# An antibody interface on a Listeriaceae universal stress protein

The target is a universal stress protein from Listeriaceae. The site combines a helical surface of charged residues and leucines with neighbouring strands and loops that bear acidic side chains.

Target sequence: MNQIFLASDGSPNALNATKEVIKLGAGFSEMQVTVITVIDTSEIKSAALDLKLDKDLLRLKHLKKIENTLGLLREADISHQVEILQGDPAERISQYISEHPADMLVLGSRGLNTIQEIVLGSVSHKLIKQADCPVLVVKR

The binder is an antibody Fv with the starting sequence: VH: EVKLVESGGDLVKPGGSLKLSCAASGFTFSSYTMSWVRQTPDKRLEWVATIYRRGGIIYYPDSVKGRFTISRDNAKNTLYLQIDSLKSEDTAIYFCARLDGGTPMAYWGQGTSVTVSS VL: DIVMTQSPATLSVTPGDRVSLSCRASQTIINLLHWYQQKSHESPRLLIKFANKLESGIPSRFSGSGSGSDFTLSINSVEPEDVGVYYCQNDFNHRYTFGGGTKLEIK

Co-folded model of the target and the binder:
């Protein structure tokens, strides 16, 4: 197990997924993690309407969202890098995985709501269907 | 006391090859990621290679990829840098450095001098 | 790669002066910015890590600030022993790039 892709939007579920990746690292001697985050197409269009956006500000905003994920991996001494993608999250992550082979995709699920069933987010649901590699969904 | 001692620097001709060594002591060498950083005559610092603690993960900048090979022998507590197809721009003082898990280059050796001249 | 730009190239000061050294990254690196000091005929020495965290054993007159792409190293009251060259270093995605350095001199 050498290459792990970790999809993170900085949510609590994504942070729990990060913790599971760290546990996997204890079992594998030199695991590399690619943290994937996506700037949604709608966010790009909104920023363009406000004034020709500073791409650095969008980049900073998204890096700040995942700062805790990156901090945990660094503290655990896990080799990692960040890929900032643009577009529809499920489509772009699936495309990235098809272009860059990985041993596993790790992602969080949404938490429980008013019903007993575990509710998967739309991105997680699509990635389980579309990814060309094993998928680990971390519930909590 | 953490100690890093580089050796193997020399005066060499363009196109030649050179192997640098860094002897480590005062710490568990196999537990740490190691890097090579060079300082050119104009005093600029340039990172040239990183090797993860067990040798399975290696990084190079594009400027040296294909010519530089970092390696380590954890049984001998020694870091290596093989430099092939030497160019005049490789003239520098070469430092080895230890990275402390998540922390940047906290410990540096004294450097070994490489001069590439016709 | 991320280009690190330092200014000024040289700074001449009197002992006791407060000084500030600037470092700008060509794209945001959050707080993954470190500062080094190199005295004449010595190896670089880590001063500040993660933009603003003082390394153990470094005098408290040194401090760092900034995040994103603009960073500052401050020396509250310069001492003669602070003469040397100061480098900032990017640590984003294991592509360690250094600034060109700022030379600190005593008048």
């Amino acid at each position: 197990m050498n290459q792990i892709f970790l999809a993170s939007d900085g949510s609590p579920n994504a942070l729990n997924a990060t913790k599971e990746v760290i546990k996997l690292g204890a079992g594998f001697s030199e695991m590399q993690v690619t943290v994937i985050t996506v700037i949604d197409t709608s966010e790009i269009k909104s920023a363009a309407l406000d004034l020709k956006l500073d791409k650095d500000l969008l980049r900073l905003k998204h890096l700040k969202k995942i700062e805790n994920t990156l901090g945990l991996l660094r503290e655990a001494d896990i080799s990692h890098q960040v890929e900032i993608l643009q577009g529809d999250p499920a489509e772009r992550i699936s495309q990235y995985i098809s272009e860059h082979p990985a041993d596993m995709l790790v992602l969080g699920s949404r938490g429980l709501n008013t019903i007993q069933e575990i509710v998967l987010g739309s991105v997680s649901h699509k990635l389980i269907k579309q990814a060309d590699c094993p998928v680990l969904v971390v519930k909590r | 006391e953490v100690k890093l001692v580089e050796s193997g620097g020399d005066l060499v001709k363009p196109g030649g090859s050179l192997k640098l060594s860094c002897a480590a002591s005062g710490f568990t060498f196999s537990s740490y990621t190691m890097s090579w950083v060079r300082q050119t005559p104009d005093k600029r610092l340039e990172w040239v290679a990183t090797i993860y603690r067990r040798g399975g993960i290696i990084y190079y900048p594009d400027s040296v990829k294909g010519r530089f090979t970092i390696s380590r022998d954890n049984a001998k507590n020694t870091l290596y840098l093989q430099i092939d197809s030497l160019k005049s721009e490789d003239t520098a003082i070469y430092f080895c450095a230890r990275l402390d898990g998540g922390t940047p280059m906290a410990y540096w050796g004294q450097g070994t001098s490489v001069t590439v001249s016709s | 790669d991320i280009v690190m730009t330092q200014s000024p190239a040289t700074l001449s000061v009197t002992p006791g002066d407060r000084v500030s050294l600037s470092c700008r990254a060509s794209q945001t690196i959050i707080n993954l910015l470190h500062w080094y000091q190199q005295k004449s005929h010595e190896s670089p020495r880590l001063l500040i890590k993660f933009a603003n965290k003082l390394e153990s054993g470094i005098p408290s007159r040194f401090s760092g600030s900034g995040s994103g792409s603009d960073f500052t190293l401050s020396i509250n009251s310069v001492e003669p022993e602070d003469v040397g060259v100061y480098y900032c270093q990017n640590d984003f995605n294991h592509r360690y790039t250094f600034g060109g350095g700022t030379k600190l001199e005593i008048k």

Numbering is sequential along each chain and follows no antibody scheme. Binder residues are marked VH or VL, and unmarked residues belong to the target. All structures and binding effects are model predictions, so experiments might show otherwise.

At the outset, CDR-H2 lies against Ser29, Glu30, Gln32, Asp77 and Ser79, while CDR-L1 covers the helical residues Arg59, Leu60, Leu63 and Glu67. CDR-L3 meets the strand at Gln81 and Val82, and both chains converge on Arg74. Each round mutates the best design so far, called the template.

## The heavy chain around Asp77

Round 1 introduces VH Gly101Lys, which is predicted to be beneficial. The CDR-H3 glycine only grazes Arg74 and Asp77, and the lysine adds an equally faint contact with Glu75. A positive charge may suit these nearby carboxylates, although no salt bridge appears to account for the gain. The variant becomes the template.

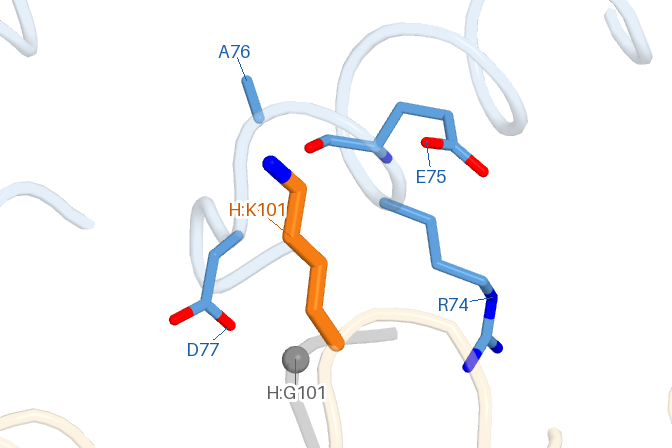
VH Gly101Lys near Arg74, Glu75 and Asp77, with the old side chain in gray, the new one in orange and target residues in blue. In every panel, a dashed line is a polar contact in that particular model; a bond that most other predictions lack is treated as absent in the text.

In round 2, VH Tyr52Gln ranks worse and is discarded. The CDR-H2 tyrosine rests against Ser79 on the strand, whereas glutamine hardly reaches it, and VH Arg54 also loses its packing against Glu30. The smaller side chain probably fills this space less well and gives the loop less support.

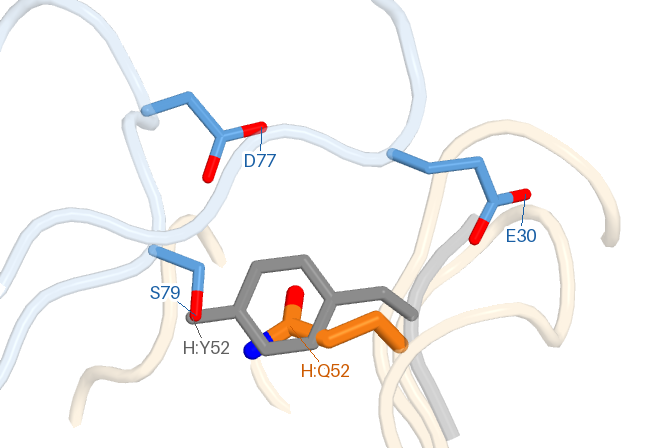
VH Tyr52Gln with Glu30, Asp77 and Ser79.

## The strand at Val82 and the CDR-H2 and CDR-L1 contacts

Round 3 tests VL Asn93Tyr, which is predicted to bind far worse. In the template, this CDR-L3 asparagine lies against Gln81 and hydrogen-bonds to the backbone of Val82. The variant cannot be placed reliably on the target, so its contacts are unknown. A plausible inference is that a short amide fits against the strand backbone where a bulky ring cannot.

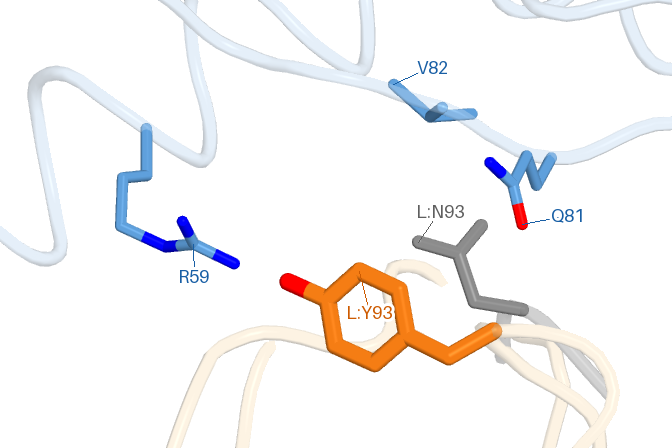
VL Asn93Tyr laid onto the template's pose, beside Arg59, Gln81 and Val82.

The pair in round 4, VH Arg54Lys/VL Asn93Tyr, also ranks far worse. The original residues meet the Ser29–Glu30 loop and the Gln81–Val82 strand respectively, and again no dependable binding mode emerges. Because the tyrosine alone produces such a loss, little can be learned about the lysine.

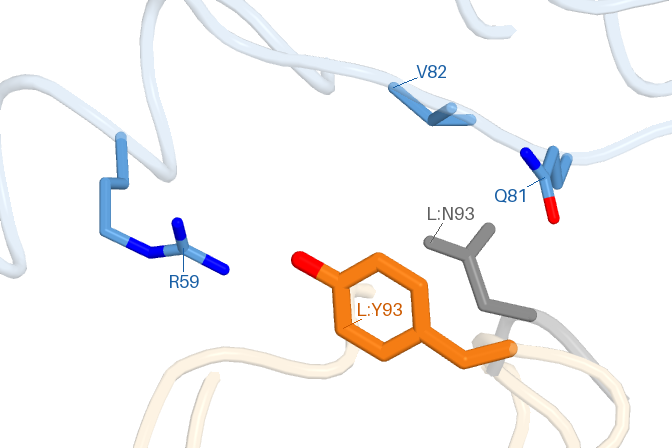
VL Asn93Tyr from round 4, superimposed on the template's pose near Gln81 and Val82.

Round 5 combines VH Ile57Tyr/VL Asn93Tyr and is predicted to be strongly deleterious. The CDR-H2 isoleucine sits against Glu30 and Gln32, but the variant's position on the target is uncertain. VH Ile57Tyr does not rescue the light-chain mutation, and its own effect remains unresolved.

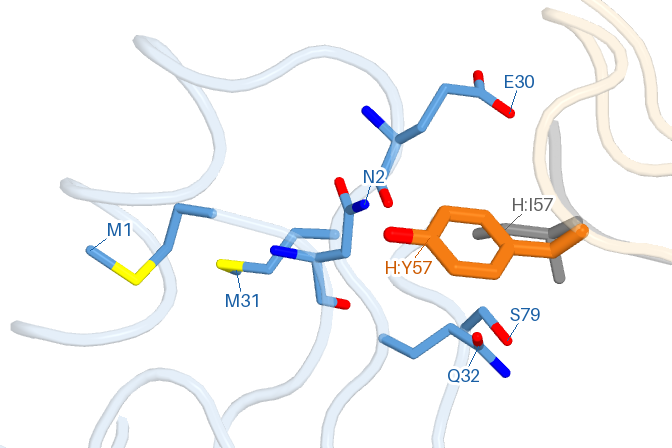
VH Ile57Tyr overlaid on the template's pose, with Glu30, Met31, Gln32 and Ser79.

With VH Arg54Tyr/VL Thr28Asn, round 6 ranks far worse. The arginine packs against Ser29 and Glu30, and the CDR-L1 threonine against Arg59 and Leu60. A rigid ring might crowd the loop, or a polar amide might suit the leucine surface poorly. With no trustworthy model of the complex and neither mutation tested alone, the cause stays open.

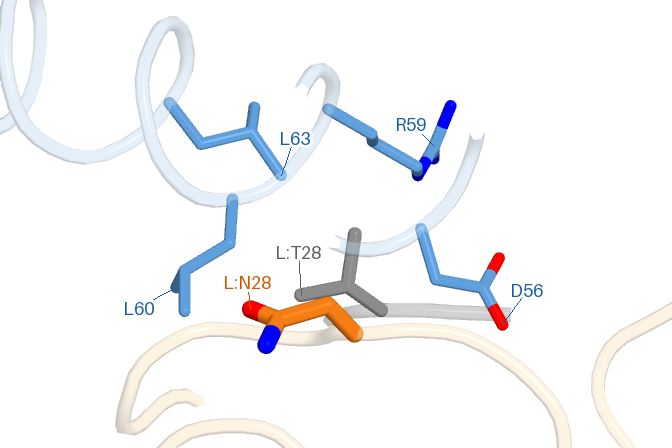
VL Thr28Asn with Asp56, Arg59, Leu60 and Leu63.

Round 7, VH Arg54Lys/VH Ile57Met, is predicted to bind worse. Lysine retains only a glancing contact with Ser29, where arginine packs against both Ser29 and Glu30. Methionine keeps the isoleucine's contacts with Glu30 and Gln32 and adds Met31. Looser packing at Ser29 or the greater flexibility of methionine could each explain the loss. The template is still the round 1 design.

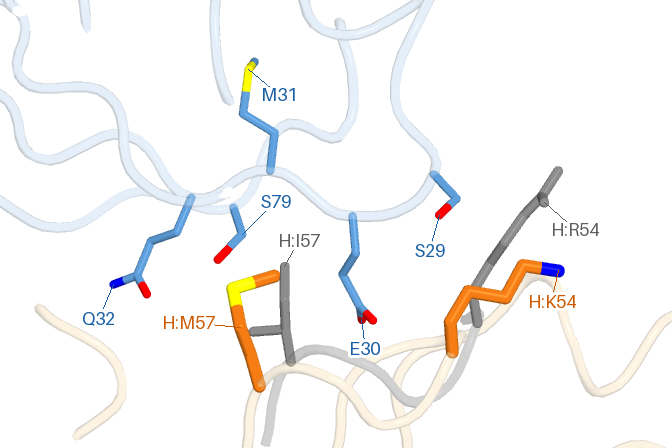
VH Arg54Lys/VH Ile57Met beside Ser29, Glu30, Met31 and Gln32.

## The Asp77–His80 segment and the helical surface

In round 8, VH Tyr52Trp/VL Phe50Arg is predicted to be neutral and is not retained. Tryptophan preserves the packing against Ser79 and extends it to Ile78. In CDR-L2, arginine gives up the phenylalanine's contact with Arg74, as might be expected between like charges. A gain and a loss may cancel, or both effects may be small.

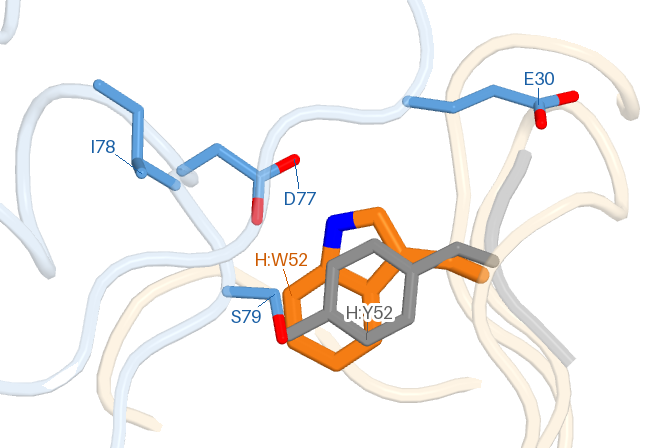
VH Tyr52Trp with Asp77, Ile78 and Ser79.

Round 9 brings VH Tyr52Arg/VL Thr28Ile, which ranks better. The arginine still lies against Ser79, and now forms a salt bridge with Asp77 and a hydrogen bond to its backbone. The isoleucine extends the threonine's packing from Arg59 and Leu60 to Asp56 and Leu63, and its backbone hydrogen-bonds to Arg59. Elsewhere, VH Tyr59 loses its hydrogen bond to Gln32.

Both substitutions make chemical sense, placing a long cation beside an aspartate and a branched hydrocarbon against helical leucines. Their contributions cannot be separated, and both enter the template.

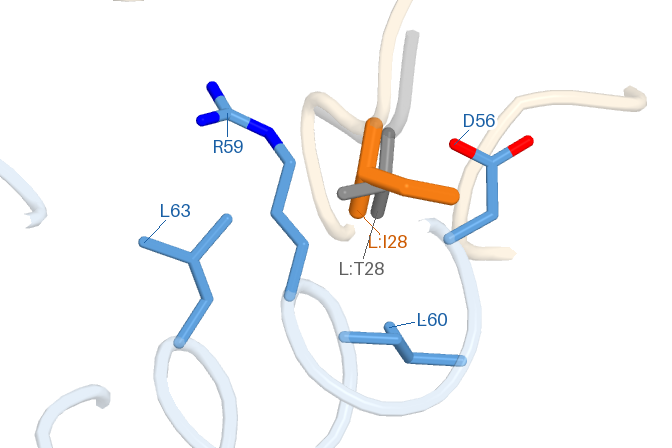
VL Thr28Ile with Asp56, Arg59, Leu60 and Leu63.

Round 10 tests VH Arg54Pro/VL His94Asn, and the pair is predicted to bind better. Proline packs against Ser29, as the arginine does in this template, and asparagine preserves the histidine's hydrogen bond to the His80 backbone. Nearby, VL Asp91 gains a backbone hydrogen bond to Arg74, and packing against Val82 passes from VL Phe92 to VL Asn93.

The mutated residues' own contacts do not explain the improvement. Proline may stiffen CDR-H2, or asparagine may let CDR-L3 settle more closely. Both mutations are carried forward.

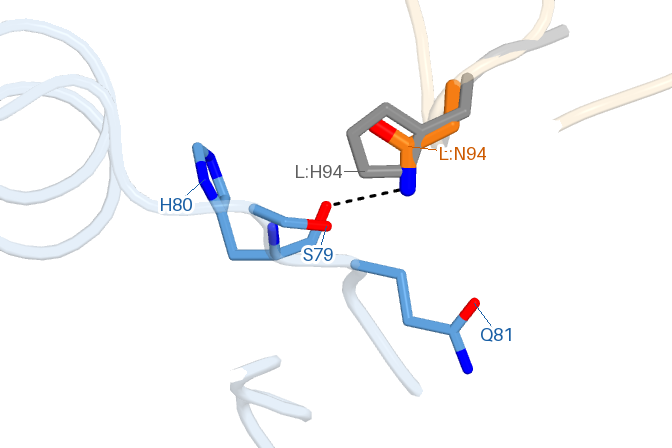
VL His94Asn beside Ser79, His80 and Gln81.

VL Gln27Leu, in round 11, ranks about the same and is not adopted. Leucine packs against Arg59, which the glutamine by now only brushes, and the Val82 packing returns from VL Asn93 to VL Phe92. Extra nonpolar contact at this CDR-L1 position seems to count for little.

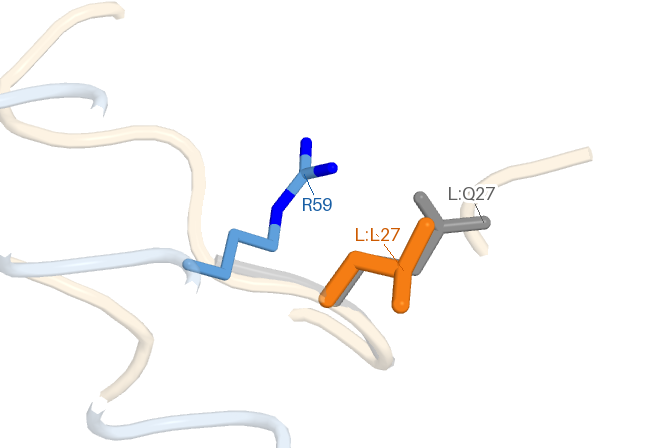
VL Gln27Leu next to Arg59.

## Arg74 and its surroundings

Round 12 introduces VL Phe50Val/VL Asp91Lys, which is predicted to be deleterious and is dropped. In the template, the phenylalanine lies against Arg74 while the aspartate holds it through a salt bridge and a backbone hydrogen bond. Neither replacement keeps a stable target contact. VH Gly102 also loses its backbone hydrogen bond to Arg74, and some light-chain packing at Leu63 and Lys64 disappears.

A new salt bridge from VH Lys101 to Glu75 and a restored bond from VH Tyr59 to Gln32 do not compensate. Charge reversal beside Arg74 is a likely cause, though the smaller valine may contribute.

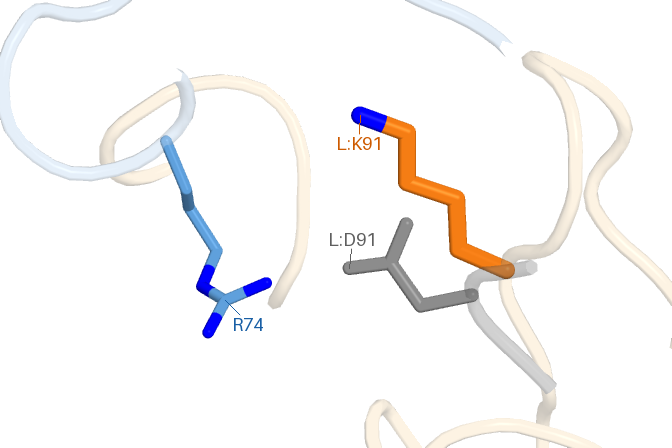
VL Asp91Lys next to Arg74.

In round 13, VH Thr103Lys/VL Gln27Leu is predicted to be neutral, leaving the template unchanged. The CDR-H3 threonine hydrogen-bonds to Arg74, whereas lysine finds no lasting partner. Leucine again packs against Arg59, VL Phe92 regains Val82, and VL Ile30 loses Lys64. Since the leucine is neutral alone, the threonine's hydrogen bond appears dispensable.

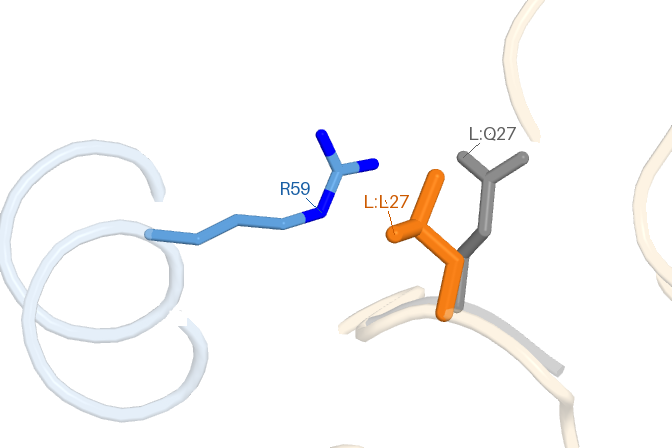
VL Gln27Leu from round 13, with Arg59.

Round 14 makes the single mutation VH Arg53Lys, which ranks level with the template and is not kept. Lysine reproduces the arginine's packing and salt bridge with Asp77, suggesting that either cation serves here. Elsewhere, VH Pro54 gains packing against Glu30 and VL Asn93 loses its packing against Val82.

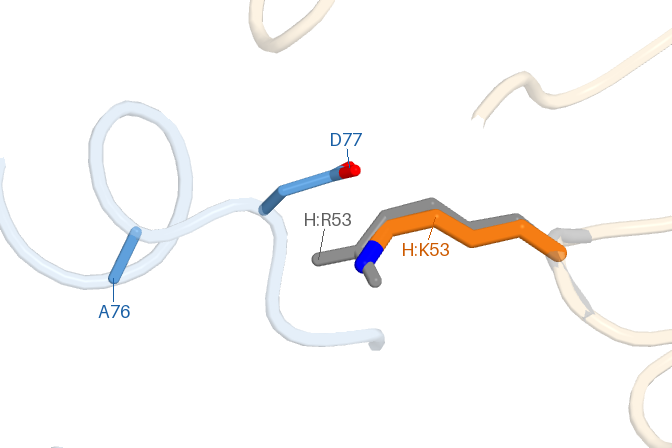
VH Arg53Lys with Ala76 and Asp77.

The round 15 variant, VL Leu32Tyr/VL Phe50Met, is predicted to bind about as well as the template. Both original residues pack against Arg74. Methionine continues to do so, while tyrosine only skims Leu70, Gly71, Arg74 and His80. Among other shifts, VH Arg53 gains a hydrogen bond to the Asp77 backbone and VL Asp91 loses its backbone bond to Arg74. These exchanges may offset one another, and the template stands.

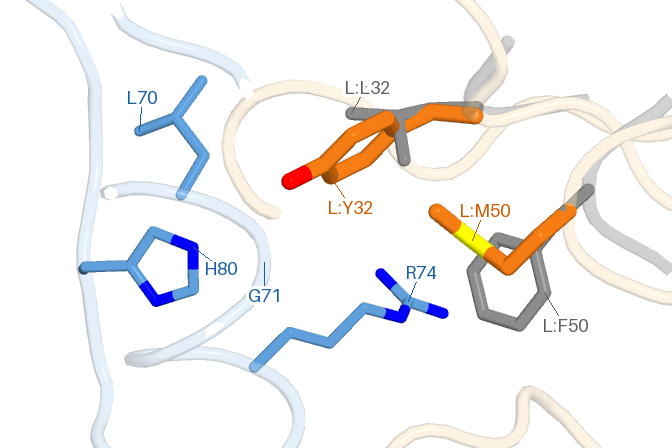
VL Leu32Tyr/VL Phe50Met with Leu70, Gly71, Arg74 and His80.

Round 16 pairs VL Gln27Leu/VL Phe50Met, with a neutral predicted effect. Leucine turns a faint contact with Arg59 into packing, and methionine replaces the ring against Arg74. VH Pro54 picks up Glu30 as VL Ile30 releases Lys64. An aromatic side chain therefore seems unnecessary at VL position 50, but neither mutation is retained.

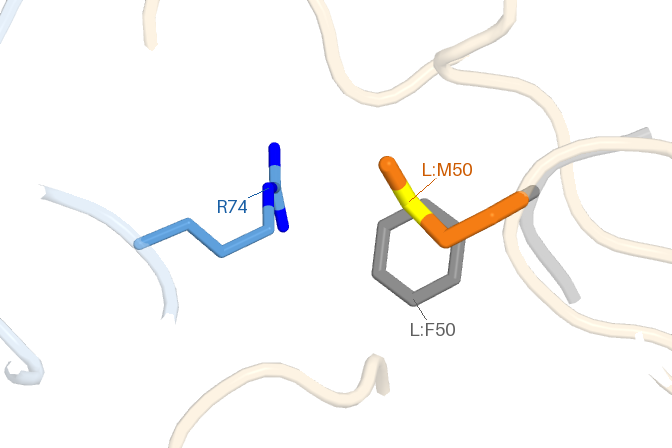
VL Phe50Met next to Arg74.

In round 17, VH Thr103Lys/VH Pro104Ile ranks about the same and is set aside. Lysine exchanges the threonine's hydrogen bond for packing against Arg74, bringing like charges close together. Isoleucine grazes Arg74, where proline has no persistent target contact. VH Lys101 gains a salt bridge to Glu75 and VH Arg53 a bond to the Asp77 backbone. These may balance the repulsion, the loss of the VL Asp91 backbone bond and reduced packing at Ser79 and Val82.

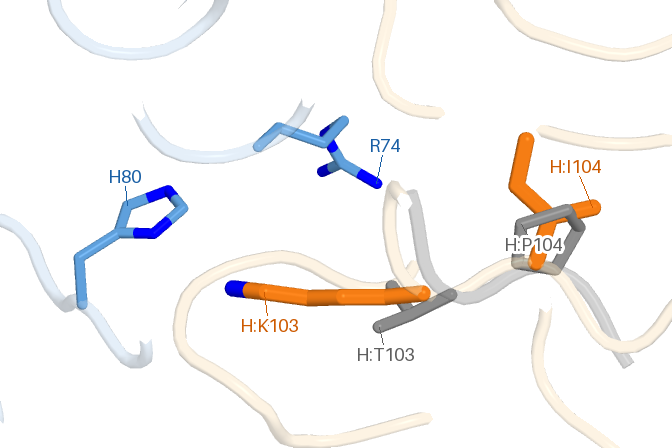
VH Thr103Lys/VH Pro104Ile with Arg74 and His80.

## The interface as a whole

The best design is the round 10 template, which carries VH Tyr52Arg/VH Arg54Pro/VH Gly101Lys/VL Thr28Ile/VL His94Asn. It ranks far better than the starting Fv, and its interface is predicted with confidence.

Its sequence is: VH: EVKLVESGGDLVKPGGSLKLSCAASGFTFSSYTMSWVRQTPDKRLEWVATIRRPGGIIYYPDSVKGRFTISRDNAKNTLYLQIDSLKSEDTAIYFCARLDKGTPMAYWGQGTSVTVSS VL: DIVMTQSPATLSVTPGDRVSLSCRASQIIINLLHWYQQKSHESPRLLIKFANKLESGIPSRFSGSGSGSDFTLSINSVEPEDVGVYYCQNDFNNRYTFGGGTKLEIK

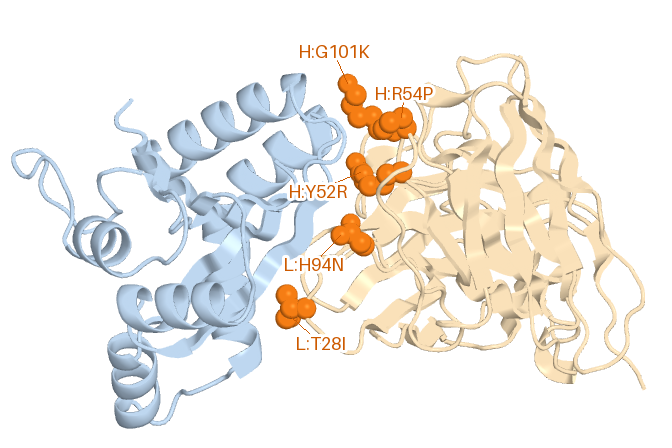
The final complex, with the target in pale blue, the binder in pale orange and side chains that differ from the start as orange spheres.

The predictions favor a binder that matches the site's local charges. Near Glu75 and Asp77, this means lysine at VH 101, arginine at VH 52 and either cation at VH 53. Arg74 is best met by the carboxylate of VL Asp91 and the backbone of VH Gly102, with phenylalanine or methionine alongside at VL 50.

On the helical surface, the favored design sets hydrophobic VL Ile28 and VL Ile30 against the Leu60–Leu63 patch. Along the strand, the short amides of VL Asn93 and VL Asn94 reach the target backbone, while VH Pro54 and VH Ile57 cover the region from Ser29 to Gln32. Of the retained mutations, only VH Gly101Lys is supported in isolation, and the others are supported as pairs.

VL 27 and VH 103 tolerate the substitutions tried without predicted gain. The predictions argue most clearly against tyrosine at VL 93, and also against glutamine at VH 52. They likewise disfavor the combinations VH Arg54Tyr/VL Thr28Asn and VH Arg54Lys/VH Ile57Met, and any design that, like VL Phe50Val/VL Asp91Lys, deprives Arg74 of both packing and its acidic partner.